Student: The target is elongation factor 1-beta from a Candidatus Woesearchaeota archaeon, and the binder is a nanobody.

Target sequence: MGKAYVIITLRIMPSSPEADLAHLQHHVDELVTKFAVKPGQFETKPFAFGLKALEVTFMMEESKGSTEPLEDDIKKIHDVENVEVTRIDRALG

Starting nanobody: QVQLQESGGGLVQAGGSLRLSCAASGNTFSKAILGWYRQAPGKEREFVASILRSGSTSYADSVKGRFTISRDNAKNTVYLQMNSLKPEDTAVYYCAVHYFGRIASEGDYIYWGQGTQVTVSS

The predicted pose of the binder on its target:
């Protein structure tokens, strides 16, 4: 039996319309790299309320447990309003 | 369970002012994104203004310089001060609130009020 993986997407809301999303992405990428089996895929998307959100999709081993520690670390970044999990899918490899 | 109640709409002459209020029951606004949308007859609902937990604001281009959003977390209330009103501002105005949950798939997390009519006569 091979390892089980999950695909996670986090939606990261900046704390300002003027937030430097490239700098935010760099910081989030450093944190995600500790969880992911390979580099996460980033995308900037419109959200509601006239805001843009940063999304990261990554794969991690299911045995690593919850992404809550990662989510909490991302929330501590100065320019982050909040983090939401928008996708959790099991991947079979 | 969240309920939103708008007030302050009405009929006003062009160039006049109105102040809309929206109060919530159920959850506090202190950790929420607050906003106003509007919908004119036959048109899609459109974004008007928003305010973040930090106090940062955003406005639609059509209202910049005329409308001001603010919040009073102690009263669990968001306001929209509308100045220099134009007939094209005529619409039903909706309060909108996004409460952050950990998992967005547990709901849209955008709660809408019932709306208040604003009519601007020329």
């Amino acid at each position: 039996m091979g390892k089980a993986y999950v695909i996670i997407t986090l939606r990261i809301m900046p704390s300002s319309p003027e937030a430097d999303l490239a700098h935010l992405q760099h910081h989030v990428d450093e944190l995600v790299t500790k969880f992911a089996v390979k580099p996460g895929q980033f995308e900037t998307k419109p959200f509601a309320f006239g805001l843009k959100a940063l999304e990261v999709t990554f794969m991690m081993e299911e045995s690593k447990g919850s992404t809550e520690p990662l989510e909490d670390d991302i929330k501590k970044i100065h320019d982050v309003e909040n983090v939401e999990v928008t996708r959790i899918d099991r991947a079979l490899g | 369970q969240v309920q939103l109640q708008e007030s302050g709409g009405g009929l006003v002459q062009a160039g006049g002012s109105l102040r809309l209020s929206c109060a919530a029951s159920g959850n506090t606004f202190s950790k929420a994104i607050l906003g106003w949308y509007r919908q004119a007859p036959g048109k899609e609902r459109e974004f008007v203004a928003s305010i973040l937990r930090s106090g940062s604001t955003s406005y639609a281009d059509s209202v910049k310089g005329r409308f001001t959003i603010s919040r009073d977390n102690a009263k669990n209330t968001v306001y929209l001060q509308m100045n220099s009103l134009k007939p094209e501002d005529t619409a039903v105005y909706y309060c909108a609130v996004h409460y952050f949950g950990r998992i967005a798939s547990e709901g849209d997390y955008i709660y809408w009020g019932q709306g208040t009519q604003v009519t601007v006569s020329s």

Numbering sequentially along each chain, how does this design sit?

Tutor: The structures and binding outcomes here are all computed predictions, not measurements. The target's loop residue Phe49 nestles among binder Ile33, Tyr37, Phe47, Ser50, Ala96, His98 and Ile110. CDR2 meets target Ser15, Leu51 and Glu81. CDR3 runs along a target strand, pairing backbones with Val85, while binder Arg102 forms salt bridges with the target's helical Glu68 and Glu71.

Student: The first mutant has Y99I and F100I in CDR3. Tyr99 grazes target Glu84, and Phe100 rests on target Met13, Glu81, Asn82 and Glu84. Is this a weaker binder in the prediction?

Tutor: Yes, far weaker, with no reliable docking. Losing Phe100's broad ring may be responsible, but the two replacements can't be separated.

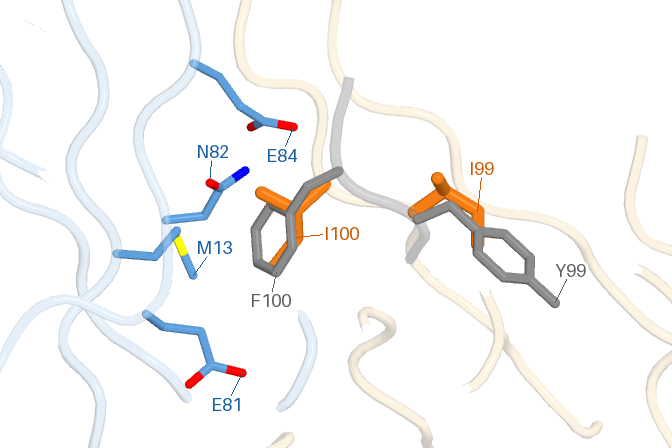
Y99I and F100I laid onto the earlier pose near target Met13, Glu81, Asn82 and Glu84, with old side chains gray, new ones orange and target residues blue. Each close-up shows one of several predicted models, with close polar atoms joined by dashes; the text follows the consensus of the predictions, so the two can differ.

Student: Gly35 in CDR1 just brushes target Phe49. What would you expect G35K to do to binding?

Tutor: Probably weaken it greatly. No convincing complex emerges. Glycine likely leaves room for the target's ring, and a long, charged lysine would intrude.

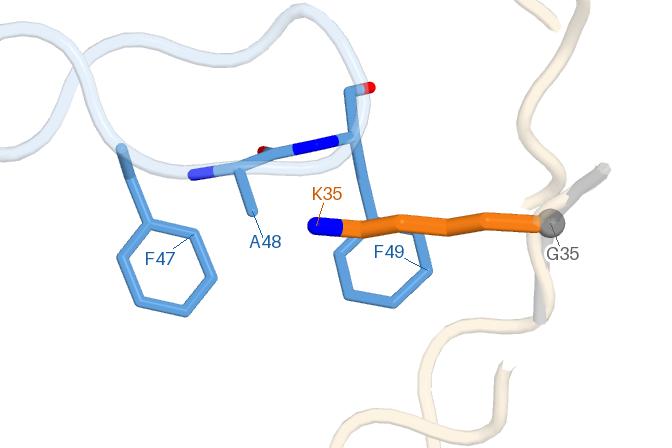
G35K laid onto the earlier pose beside target Phe47, Ala48 and Phe49.

Student: Ile33 in CDR1 and Ala96 in CDR3 both touch target Phe49. Does I33V with A96R favour binding or disfavour it?

Tutor: The prediction strongly disfavours it, and the placement becomes uncertain. Arginine may crowd the hydrophobic pocket while valine trims its wall, though their shares are unknown.

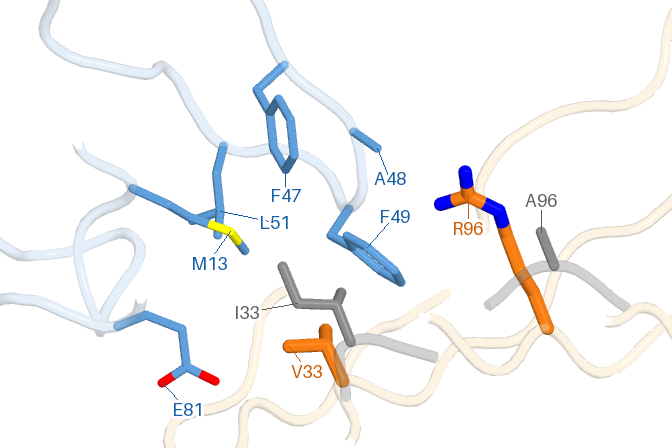
I33V and A96R with target Met13, Phe47, Phe49 and Leu51.

Student: Arg53 in CDR2 lies against target Glu81, hydrogen bonding through both backbone and side chain. Would R53G be a gain or a loss?

Tutor: A large predicted gain, so this becomes the baseline, the design to beat. Only the backbone hydrogen bond to Glu81 remains. Fewer contacts don't explain the improvement, but glycine may let the loop settle more comfortably.

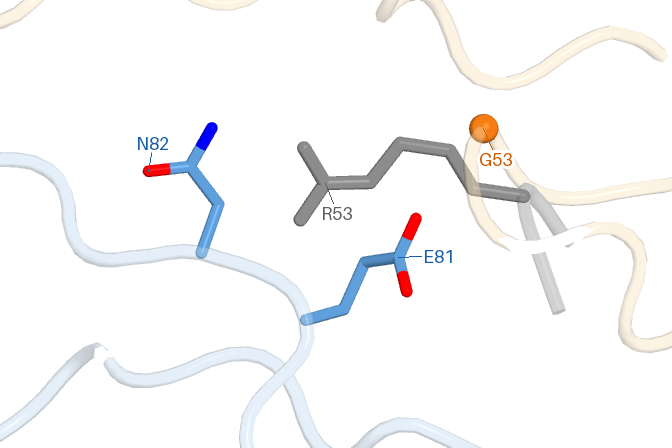
R53G near target Glu81 and Asn82.

Student: Ser58 in CDR2 skims target Pro17, Phe49 and Leu51, while Tyr109 in CDR3 has no lasting contact. Rank S58P with Y109N against the baseline.

Tutor: The mutant is predicted to bind more strongly, and both replacements are kept. Pro58 leans on target Pro17, binder Ser54 gains a hydrogen bond to target Ser15's backbone, and binder Ser56 meets target Ser16. Asn109 stays out of contact. A closer CDR2 fit is plausible, but neither replacement can claim the credit alone.

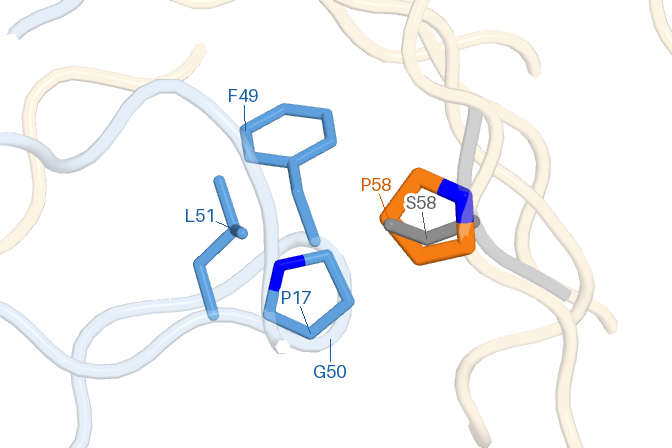
S58P with target Pro17, Phe49, Gly50 and Leu51.

Student: Binder Phe100 still covers target Met13, Glu81, Asn82 and Glu84. Does F100R weaken predicted binding?

Tutor: Yes, so the baseline stands. Arginine gains a salt bridge and hydrogen bond with Glu81 and still touches Asn82, but leaves Met13 and Glu84. Despite a few new contacts elsewhere, this patch seems to prefer a flat, nonpolar ring to a matching charge.

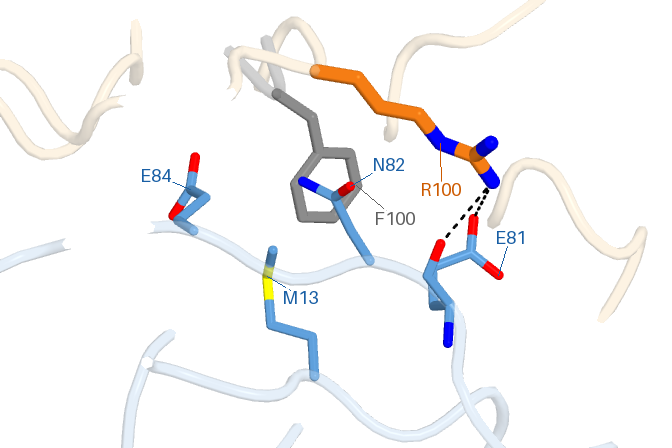
F100R with target Met13, Glu81, Asn82 and Glu84.

Student: Back at binder Gly35, on the edge of target Phe49, what do you expect from G35P?

Tutor: Probably much weaker binding. Proline touches Phe49, as binder Pro58 and Phe100 now do, but binder Tyr37 and Ala96 lose it, including Tyr37's hydrogen bond. As with lysine, filling this space appears to unseat the ring.

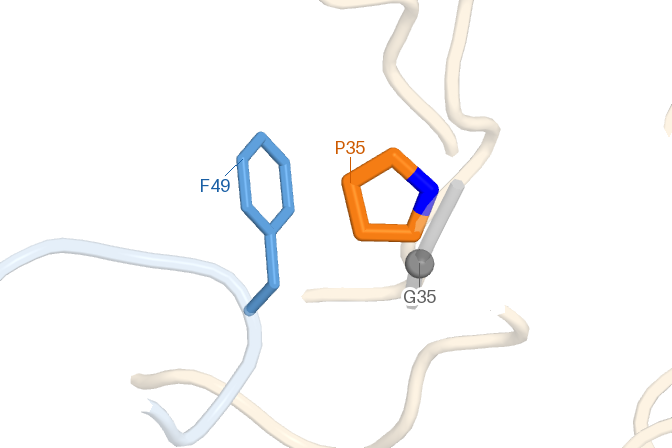
G35P beside target Phe49.

Student: In the baseline, binder Ile33 contacts target Met13 and Phe49. Does I33F favour binding?

Tutor: It disfavours it in the model. The ring also reaches target Phe47, Leu51 and Glu81, but binder Tyr37 loses its packing on Phe49, and binder Leu52 leaves target Ser15 and Glu81. The extra bulk seemingly pushes its neighbours aside.

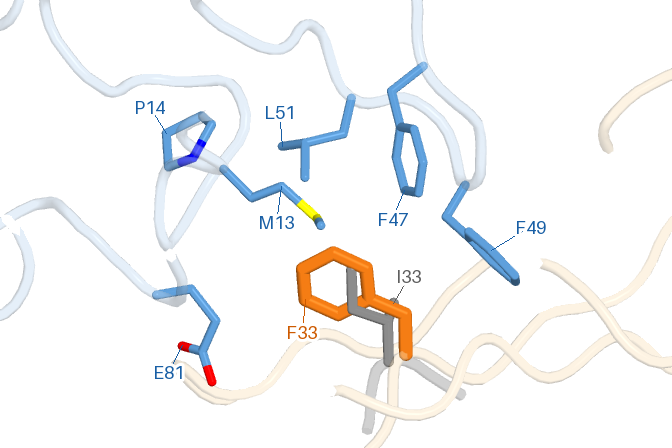
I33F among target Met13, Phe47, Phe49, Leu51 and Glu81.

Student: Binder Gly53 bonds to target Glu81 through its backbone. Binder Arg102 has its salt bridges to target Glu68 and Glu71 and its backbone pairing with Val85. Is G53Y with R102N a gain or a loss?

Tutor: A predicted loss. Tyr53 keeps the backbone bond, but the short, neutral Asn102 forms no salt bridges, and both it and binder Ala104 stop pairing with Val85. That suggests Arg102 anchors CDR3, although the tyrosine may also cost something.

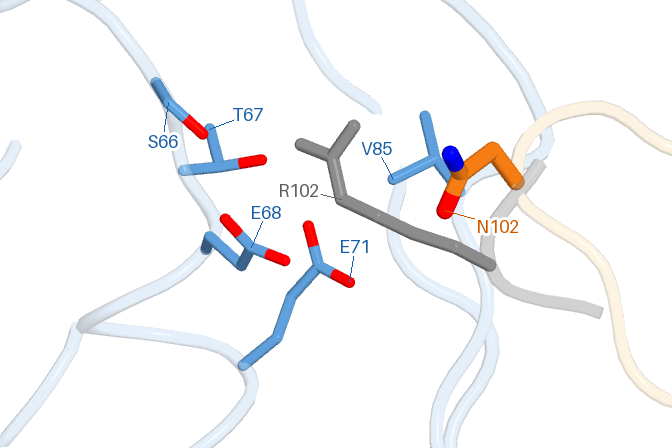
R102N with target Ser66, Glu68, Glu71 and Val85.

Student: Binder Gly35 borders target Phe49, and Ser54 in CDR2 hydrogen bonds with target Ser15 and Glu81. How does G35W with S54I rank against the baseline?

Tutor: The baseline is predicted to bind far more strongly, and the mutant finds no dependable position. Tryptophan probably obstructs the pocket, consistent with the other replacements at 35. Isoleucine also removes a hydroxyl, whose contribution isn't isolated.

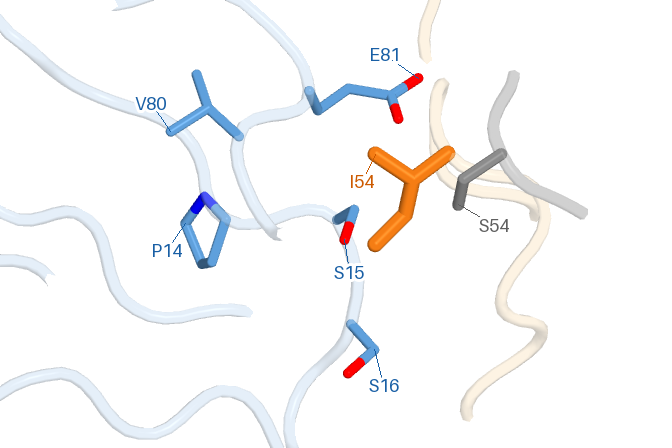
S54I laid onto the earlier pose near target Ser15, Ser16 and Glu81.

Student: Binder Pro58 rests on target Pro17. Does P58N weaken predicted binding?

Tutor: No, it is about unchanged, and proline stays. Asparagine keeps the Pro17 contact and adds a hydrogen bond to target Gly50's backbone, so proline's rigidity seems dispensable.

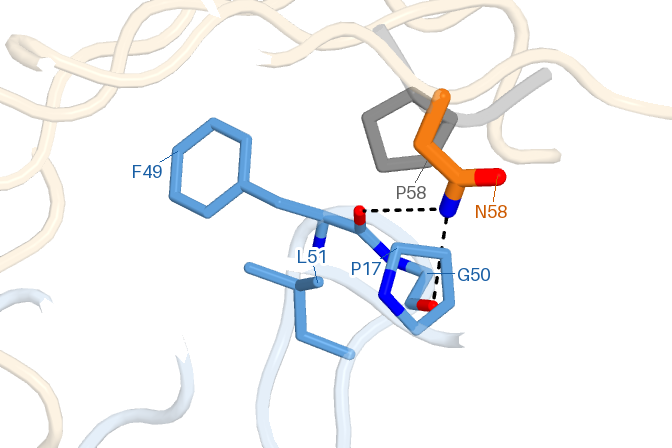
P58N with target Pro17, Phe49, Gly50 and Leu51.

Student: His98 in CDR3 touches target Phe47 and Phe49 and hydrogen bonds to target Glu84. What should H98M do to binding?

Tutor: Probably weaken it. Methionine keeps both aromatic contacts but loses the hydrogen bond. Histidine likely suits this boundary because it serves the rings and the carboxylate together.

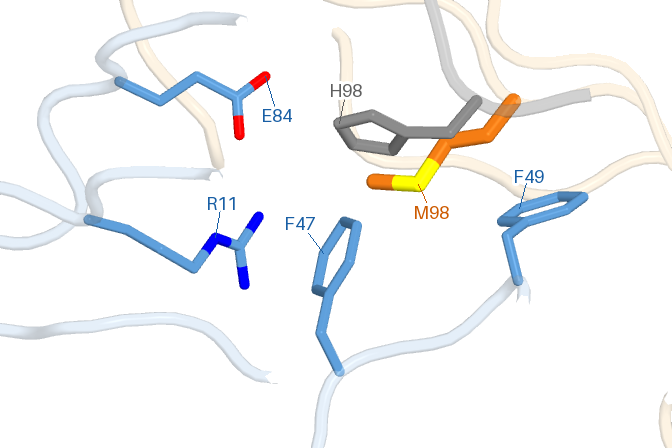
H98M with target Arg11, Phe47, Phe49 and Glu84.

Student: Leu52 in CDR2 sits against target Ser15, Leu51 and Glu81. Is L52F favourable or unfavourable?

Tutor: Unfavourable, by the prediction. Phenylalanine touches the same residues, so the contacts offer no explanation. Leucine's shape may simply fit better.

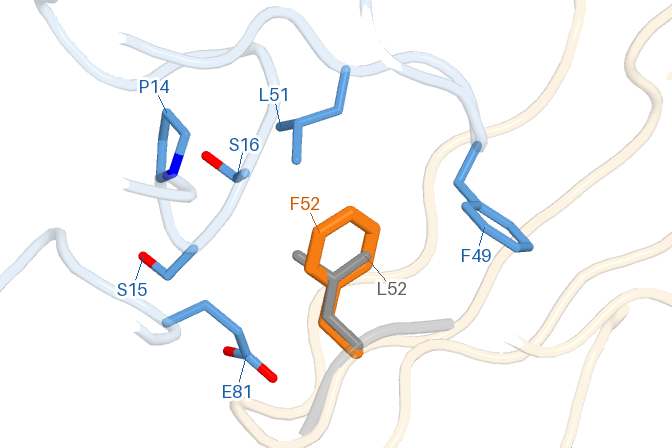
L52F with target Ser15, Leu51 and Glu81.

Student: Gly107 in CDR3 only grazes target Arg11. Would G107Y be a gain or a loss?

Tutor: Neither, in the prediction, so glycine stays. The tyrosine makes no persistent contact and presumably points into solvent.

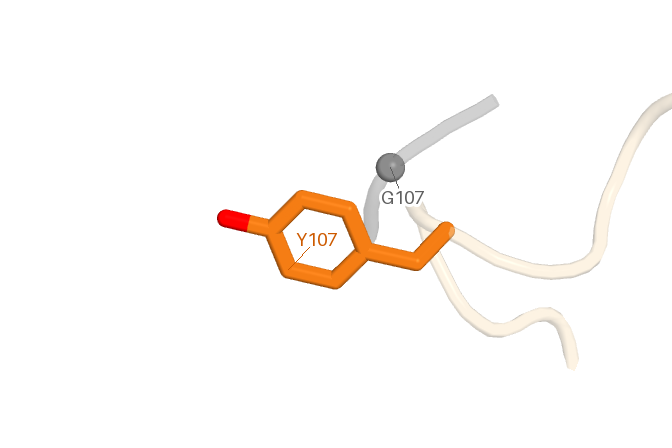
G107Y, with the old binder laid onto the new pose and no target residue close enough to draw.

Student: Gly101 in CDR3 lightly touches target Val83 and Glu84. Which ranks higher, G101T or the baseline?

Tutor: The mutant, with stronger predicted binding, and it becomes the baseline. Thr101 hydrogen bonds to Glu84 through its own backbone. Threonine favours extended conformations, so it may steady CDR3 along the target strand.

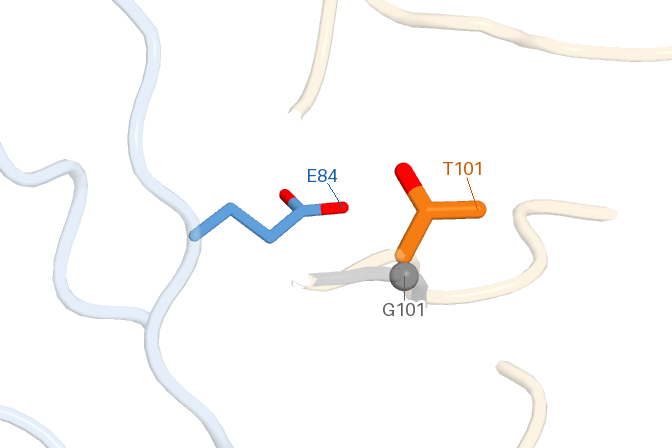
G101T beside target Glu84.

Student: In CDR3, Tyr99 brushes target Glu84 and Ile110 contacts target Phe49. Does Y99F with I110Y weaken predicted binding?

Tutor: Yes. Phe99 remains peripheral, and Tyr110 spreads over target Phe47, Ala48 and Phe49, while binder Ile103 loses target Val85. Bulk at 110 may shift CDR3, but the lost hydroxyl at 99 could matter too.

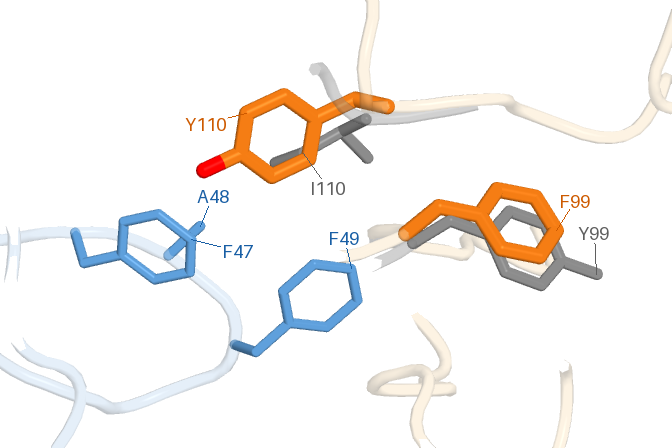
Y99F and I110Y with target Phe47, Ala48 and Phe49.

Student: Binder Ile33 touches target Met13 and Phe49. What do you expect from I33V alone?

Tutor: Probably weaker binding. Valine keeps both partners but, one carbon smaller, likely fills the space less well. Since phenylalanine also falls short, isoleucine seems the best size of the three.

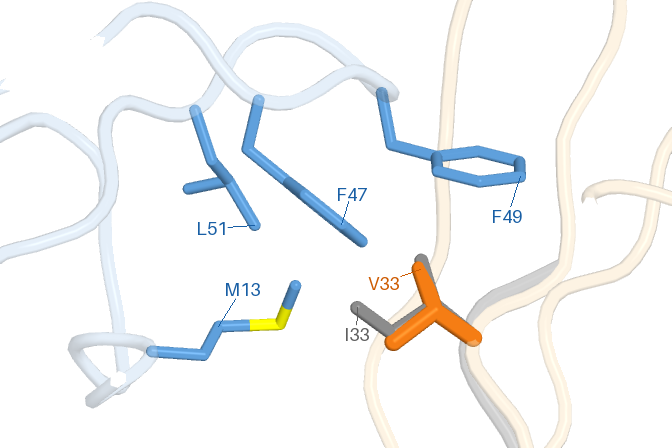
I33V with target Met13, Phe47, Phe49 and Leu51.

Student: Which design is best overall?

Tutor: The one carrying R53G, S58P, Y109N and G101T. It has a confidently modelled interface and is predicted to bind far better than the start.

Final nanobody: QVQLQESGGGLVQAGGSLRLSCAASGNTFSKAILGWYRQAPGKEREFVASILGSGSTPYADSVKGRFTISRDNAKNTVYLQMNSLKPEDTAVYYCAVHYFTRIASEGDNIYWGQGTQVTVSS

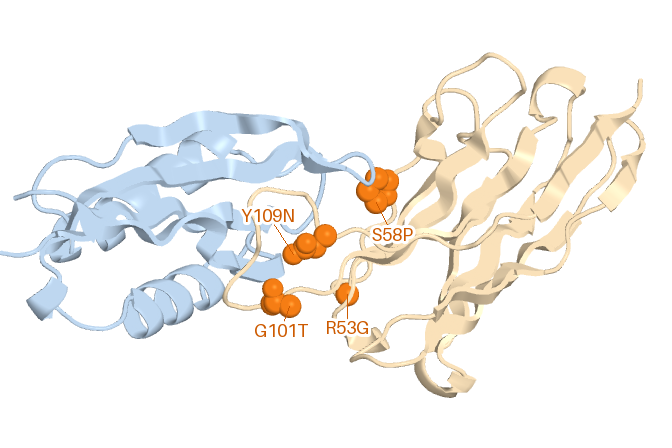
The final complex, with the target pale blue, the binder pale orange and side chains that differ from the start as orange spheres.

Student: So what does this target want from a binder?

Tutor: The predictions favour a snug pocket for target Phe49. Keep binder Gly35 for space, medium-sized Ile33 for the wall, and probably the compact Ala96 and Ile110, with Tyr37 and Ser50 hydrogen bonding to Phe49's backbone.

In CDR3, they favour His98 linking the target's rings to Glu84, aromatic Phe100 over target Met13, and Thr101 along the strand. Arg102 probably helps by pairing with target Glu68, Glu71 and Val85. In CDR2, they favour leucine at 52 and glycine at 53, while 58 accepts proline or asparagine.

Avoid bulk or charge in the Phe49 pocket, and avoid trading Phe100's ring for a salt bridge. Extra contacts can come with weaker predicted binding, especially when they displace existing ones.